A leucine on one helix of the target, flanked by an arginine and a histidine, lies in the middle of the site that this nanobody is modelled to cover. The target is an RsaL-like HTH domain-containing protein from Zoogloeaceae.

Target sequence: MKLKTYTGAQIREHRKRLGLNQTEFWGALQITQSGGCRYESGRDIPEPVQLLLNLALGAPKASSSILESLRDLLGHGRRAPPPPRSSY

Starting nanobody: QVQLQESGGGLVQPGGSLRLSCAASGFTISSSIMSWVRQAPGEGREWVSRIIGIGGNTYYADSVKGRFTIARDNVKNTLYLLMDSLKSDDTAVYYCARTVAYIDEPKPRTYWGQGTQVTVSS

This is the structural model for those sequences.
Amino acid sequence: MKLKTYTGAQIREHRKRLGLNQTEFWGALQITQSGGCRYESGRDIPEPVQLLLNLALGAPKASSSILESLRDLLGHGRRAPPPPRSSY
Amino acid sequence: QVQLQESGGGLVQPGGSLRLSCAASGFTISSSIMSWVRQAPGEGREWVSRIIGIGGNTYYADSVKGRFTIARDNVKNTLYLLMDSLKSDDTAVYYCARTVAYIDEPKPRTYWGQGTQVTVSS
Repeated sequence: MKLKTYTGAQIREHRKRLGLNQTEFWGALQITQSGGCRYESGRDIPEPVQLLLNLALGAPKASSSILESLRDLLGHGRRAPPPPRSSY
Repeated sequence: QVQLQESGGGLVQPGGSLRLSCAASGFTISSSIMSWVRQAPGEGREWVSRIIGIGGNTYYADSVKGRFTIARDNVKNTLYLLMDSLKSDDTAVYYCARTVAYIDEPKPRTYWGQGTQVTVSS
């Protein structure tokens, strides 16, 4: 699972391209306006928020791959790799 | 493909009510940023209302708060704008819009309907 690390400045520019204010954008991610404002101003973005940003803002294939990896890790779509040459 | 069709506009008296509809096809409105935007004669486009996210968070321009309600029907894949207490300043063409953007793409994509005319006049 490969995650990009976005800066607050990158997210601010993307939000502006969408035409959304901080309340609208961060609220869609279940984050308060004040929390989002701090991230955009340079506060470190915690790993769980980075994960949300990758899922919500990434290209569809990249975001789907991350979601699949998370579901495998948490047991929802467990798939063991097939054994090498097996009696299946 | 992606299509947005507005309907429900018309002529109404001040203080009246109107419901606009936007039938969507080619995508699921519950997974999209959906907006109502209006354009009065000789003016630029003015954002009116937005519904966003799986939770359906709603937002309104100050000029319409308390008078307009955005809603969506996920079964019919249709966006609504319920307009109450209409004023002459609300006269405009109302557009339904869908916005899609990914952070690594240079431009967002906005899909527009053809618009529906709302005229508030005594």

All structures and binding effects here are computed, not measured. Numbering runs sequentially along each chain, without an antibody scheme. Every mutation is in the binder and is made on the parent sequence, the best design so far.

## Step 1: Position 103

Were the binder to carry p.Ile103Val in CDR3, how would it fare against the parent sequence?

Prediction: Likely worse. Ile103 nestles against the target's Tyr6, His14 and Leu57, and its backbone hydrogen-bonds to Arg17 and Leu57. The valine variant cannot be placed reliably; perhaps the shorter side chain underfills this patch.

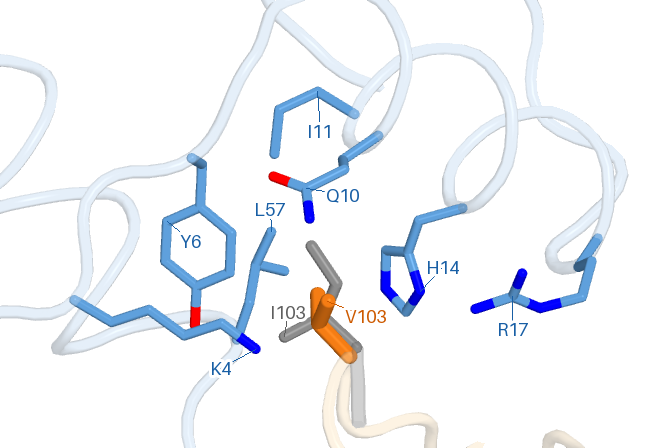
p.Ile103Val, old side chain gray and new orange, with target residues including Tyr6, His14 and Leu57 in blue. In every panel, a dashed line is a polar contact in that particular model; the discussion ignores those that don't recur across predictions.

## Step 2: Along CDR3

Are p.Thr99Arg, p.Ala101Tyr, p.Ile103Phe and p.Glu105Asp together enhancing, neutral or detrimental for affinity?

Prediction: Detrimental. In the parent sequence, Ala101 rests on target Leu18, while Thr99 grazes it and Glu105 grazes target Arg17. Three larger side chains may crowd the site, but no dependable complex emerges and no single mutation can be blamed.

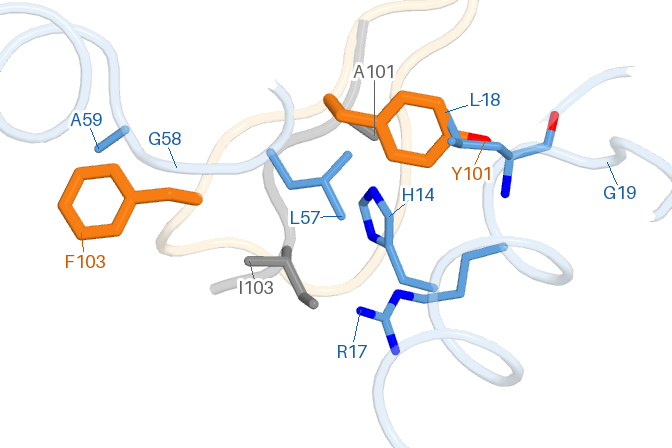
p.Ile103Phe and p.Ala101Tyr, overlaid on the earlier complex near target His14, Arg17, Leu18 and Leu57.

## Step 3: Position 101

Does p.Ala101Gly leave the target more firmly bound than the parent sequence does?

Prediction: Yes, far more firmly, and the mutation is kept. Alanine leans on target Leu18, whereas glycine only brushes Leu18 and His14, and binder Ile33 gains contact with target Leu20. Losing the methyl group may let CDR3 bend and settle more comfortably.

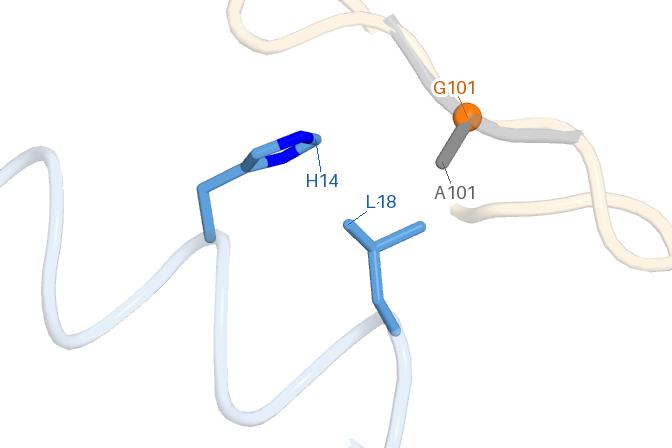
p.Ala101Gly beside target His14 and Leu18.

## Step 4: Polar side chains in CDR3

How would a binder with p.Gly101Asn, p.Tyr102Arg, p.Asp104Gln and p.Pro108Glu compare with the parent sequence?

Prediction: Likely far worse. The variant's placement is uncertain, but we know what it replaces: Tyr102 lies across target Gly58, Ala59 and Pro60, Asp104 forms a salt bridge with target Lys4, and Pro108 rests on target Arg17. Any of these, or the glycine, could matter.

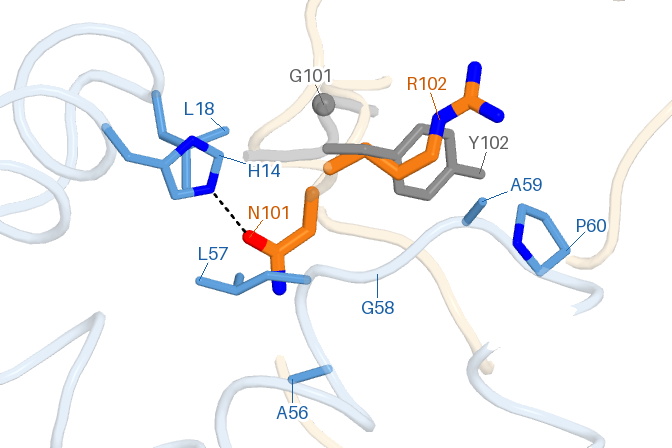
p.Tyr102Arg and p.Gly101Asn with target His14, Leu18 and Ala56 through Pro60.

## Step 5: A ring at 101

How would you classify p.Gly101His: enhancing, neutral or detrimental?

Prediction: Strongly detrimental. Histidine hydrogen-bonds to target His14 and presses against His14, Arg17 and Leu18, yet binder Ile33 loses target Leu20. That contact is also missing with alanine, suggesting that a side chain here props the surfaces apart.

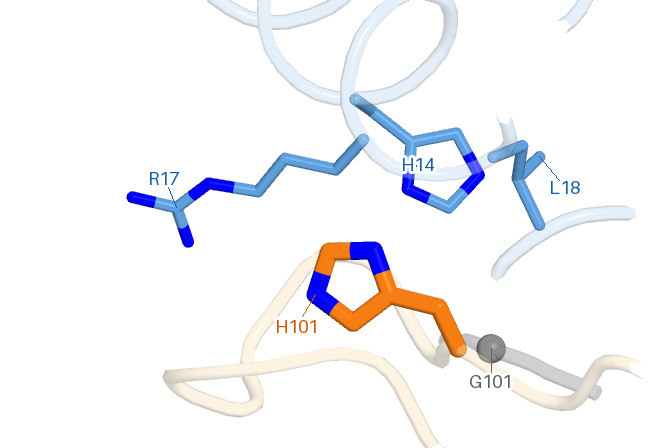
p.Gly101His among target His14, Arg17 and Leu18.

## Step 6: Aromatics in CDR3

Do you think p.Gly101Tyr, p.Ile103Phe, p.Glu105Asp and p.Arg109Tyr make the binder hold its target more firmly?

Prediction: No, far less firmly. No trustworthy arrangement is found. Binder Glu105 and Arg109 have little or no target contact to lose, so suspicion falls on the added bulk at 101 and 103.

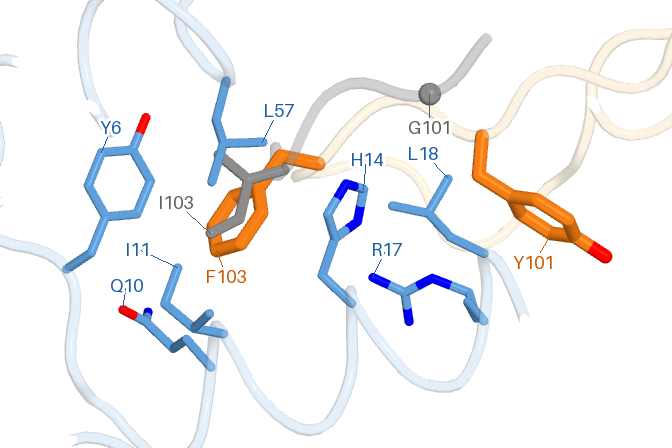
p.Ile103Phe and p.Gly101Tyr near target Tyr6, His14, Leu18 and Leu57.

## Step 7: CDR1 with CDR3

Were the binder to carry p.Ile33Phe, p.Gly101Leu, p.Tyr102Arg and p.Ile103Val, how would it fare?

Prediction: Likely far worse than the parent sequence. Ile33, in CDR1, spans target Leu18 and Leu20, so this set alters three packing residues along with the glycine. Without a credible structure, the new contacts remain unknown.

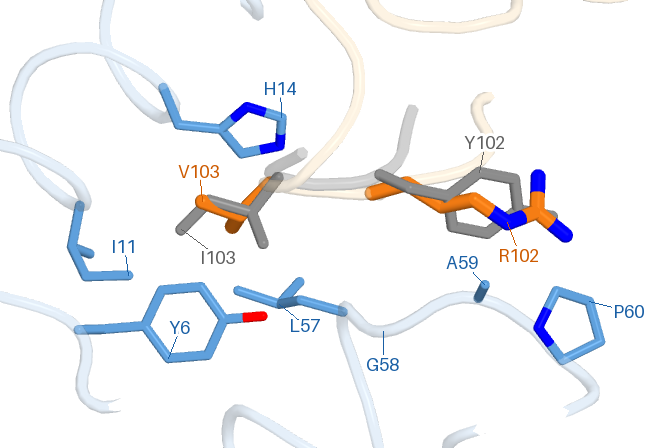
p.Ile103Val and p.Tyr102Arg near target Tyr6, His14 and Leu57 through Pro60.

## Step 8: Positions 59 and 104

Is the pair p.Tyr59Asn and p.Asp104Tyr enhancing, neutral or detrimental?

Prediction: Strongly detrimental. Asn59, in CDR2, keeps contact with target Glu24 and adds a hydrogen bond to it. Tyr104 lies against target Gly58 and Ala59, giving up the Lys4 salt bridge. Binder Tyr102 loses target Ala59, and binder Asn57 its bond to target Gly27. The missing charge pair is one plausible cause.

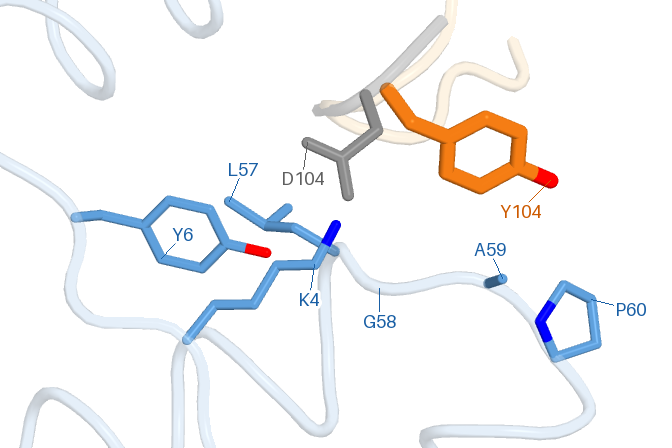
p.Asp104Tyr with target Lys4, Tyr6, Gly58 and Ala59.

## Step 9: Position 33

Does p.Ile33Arg leave the target more firmly bound?

Prediction: No, less firmly. Arginine still reaches target Leu20 but trades packing against Leu18 for a hydrogen bond to its backbone, and binder Asp104 sits less snugly on target Lys4. The two leucines probably prefer a nonpolar neighbour.

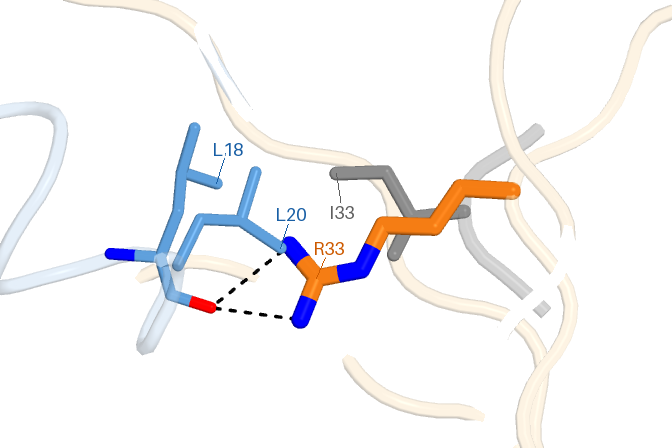
p.Ile33Arg beside target Leu18 and Leu20.

## Step 10: Position 110

With p.Thr110Glu, where would the binder stand relative to the parent sequence?

Prediction: Likely on par, so the mutation is not kept. Neither side chain at this CDR3 position steadily touches the target. Binder Asp104 loses some packing against target Lys4, at no evident cost.

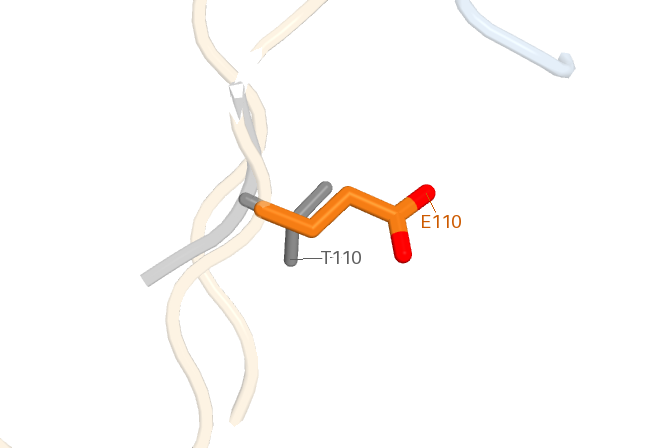
p.Thr110Glu, with no target residue close enough to draw.

## Step 11: Across the loops

Taken together, are p.Ser31Asp, p.Met34Val, p.Gly55Ala and p.Thr99Ile enhancing, neutral or detrimental?

Prediction: Enhancing, and all four join the parent sequence. Ile99 sits against target Leu18, which threonine only skims. Ala55 in CDR2 just reaches target Gln30, while CDR1 positions 31 and 34 make no lasting contact. Better hydrophobic cover for Leu18 is a reasonable explanation, though no variant isolates it.

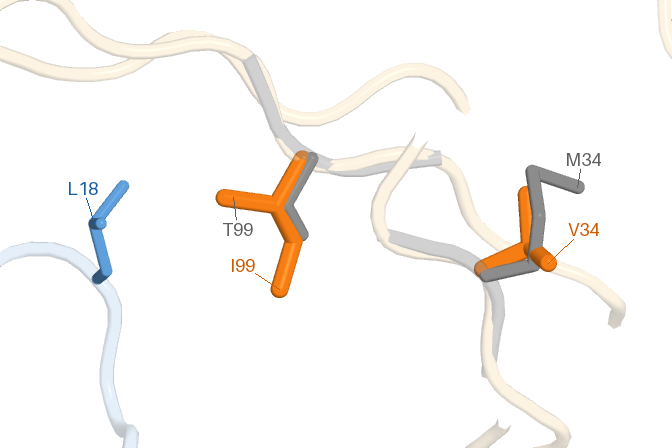
p.Thr99Ile and p.Met34Val with target Leu18.

## Step 12: Position 99

Would you expect a firmer hold on the target with p.Ile99Phe?

Prediction: No, a far weaker one. Although larger, phenylalanine scarcely meets target Leu18, and the backbone of binder Pro106 loses a hydrogen bond to target Arg17. Shape seems to matter here as well as hydrophobicity.

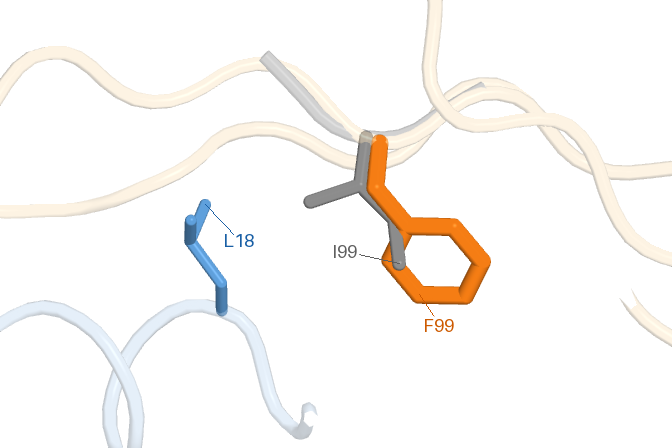
p.Ile99Phe beside target Leu18.

## Step 13: Positions 107 and 110

Were CDR3 to carry p.Lys107Pro and p.Thr110Glu, how would the binder compare?

Prediction: Likely better than the parent sequence, and both are kept. Neither position engages the target, but binder Pro106 now lies against target Arg17 instead of hydrogen-bonding to it. Since p.Thr110Glu alone is neutral in an earlier background, the new proline may be helping by stiffening the loop.

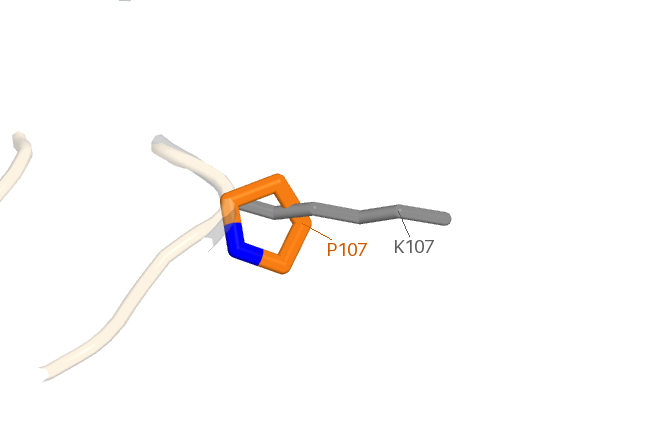
p.Lys107Pro, with no target residue within drawing range.

## Step 14: Position 106

What is the effect of p.Pro106Asp on affinity: enhancing, neutral or detrimental?

Prediction: Strongly detrimental. Aspartate still touches target Arg17 but forms no salt bridge. Hydrogen bonds appear elsewhere, while binder Ile33, Ile52 and Ile103 lose target Leu18, Leu20 and Ile11, respectively. Proline may maintain a loop shape that supports this wider hydrophobic fit.

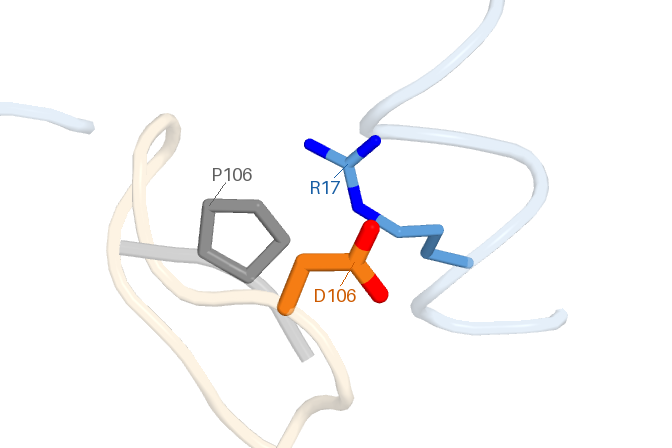
p.Pro106Asp beside target Arg17.

## Step 15: Positions 99 and 103

Do p.Ile99Arg and p.Ile103Phe leave the target more firmly bound?

Prediction: No, far less firmly. Arg99 stays against target Leu18 and bonds to its backbone. Phe103 reaches target Gln10 but stops packing against Ile11 and Leu57, and binder Ile33 and Ile52 again lose their respective contacts with Leu18 and Leu20. Either mutation could be spoiling the nonpolar fit.

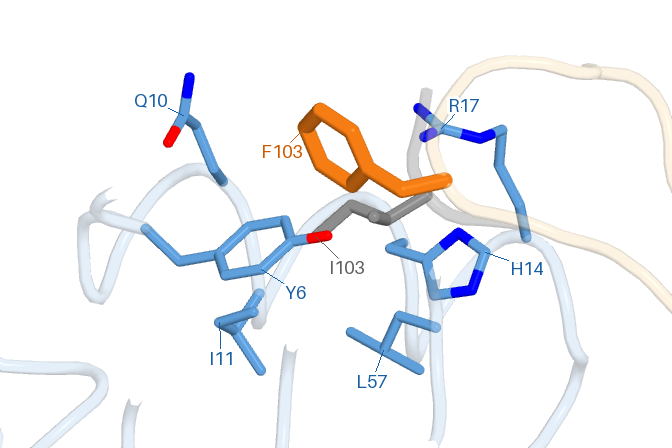
p.Ile103Phe among target Tyr6, Gln10, Ile11, His14 and Leu57.

## Step 16: Within CDR2

How would the binder fare with p.Arg50Met and p.Asn57Ile?

Prediction: Likely far worse than the parent sequence. Met50 touches target Leu20 and Glu24 but cannot replace the salt bridge to Glu24, and Ile57 forfeits the hydrogen bond to target Gly27. Binder Ile33, Ile52 and Ile99 also lose leucine contacts, so the polar pair may help align the interface.

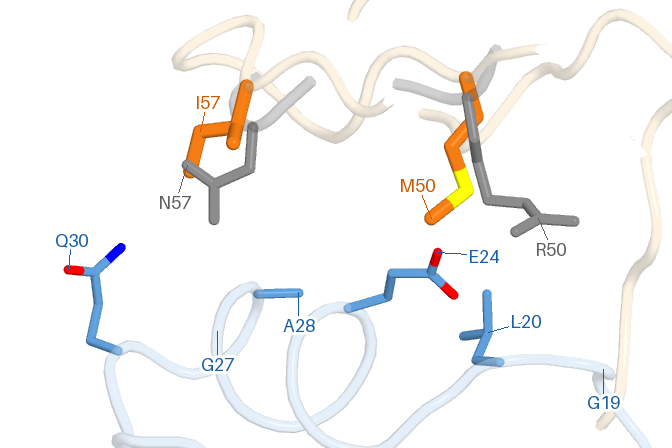
p.Arg50Met and p.Asn57Ile near target Leu20, Glu24 and Gly27.

## Step 17: Positions 103 and 106

Would you call p.Ile103Phe with p.Pro106Asp enhancing, neutral or detrimental?

Prediction: Strongly detrimental. Phe103 keeps its backbone bond to target Leu57 but exchanges packing against Ile11 and Leu57 for Lys4 and Gln10. Asp106 remains on target Arg17. Because p.Pro106Asp is very costly alone, the ring's share is unclear.

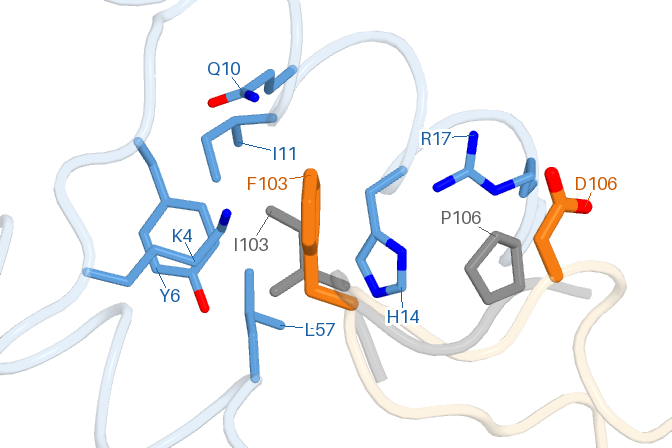
p.Ile103Phe and p.Pro106Asp with target Lys4, Tyr6, Gln10, His14 and Arg17.

## What does this target want?

The best design comes from step 13. It is predicted to bind far better than the start, with a confidently modelled interface, and carries p.Ser31Asp, p.Met34Val, p.Gly55Ala, p.Thr99Ile, p.Ala101Gly, p.Lys107Pro and p.Thr110Glu.

Final sequence: QVQLQESGGGLVQPGGSLRLSCAASGFTISDSIVSWVRQAPGEGREWVSRIIGIAGNTYYADSVKGRFTIARDNVKNTLYLLMDSLKSDDTAVYYCARIVGYIDEPPPREYWGQGTQVTVSS

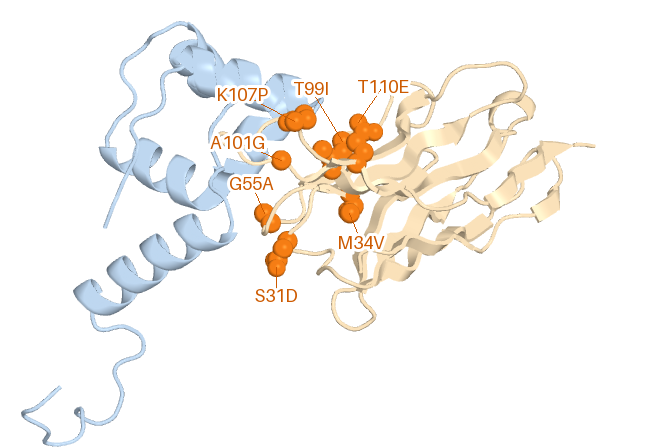
The final complex, target pale blue and binder pale orange, with side chains that differ from the start as orange spheres.

The predictions favor branched, nonpolar side chains at the centre: binder Ile33, Ile52 and Ile99 over target Leu18 and Leu20, and binder Ile103 against target Tyr6, Ile11, His14 and Leu57. Alongside, binder Tyr102 covers target Gly58 through Pro60. They also favor keeping the polar links from binder Arg50, Asn57 and Asp104 to target Glu24, the Gly27 backbone and Lys4, respectively.

In CDR3, the preferred loop has glycine at 101 and prolines from 106 to 108, with the outer two resting on target Arg17. The predictions argue against a side chain at 101, arginine at 33, phenylalanine at 99, valine at 103 and aspartate at 106. Phenylalanine at 103 is also suspect, though it appears only in combinations. Extra hydrogen bonds are not expected to pay when they cost the hydrophobic fit.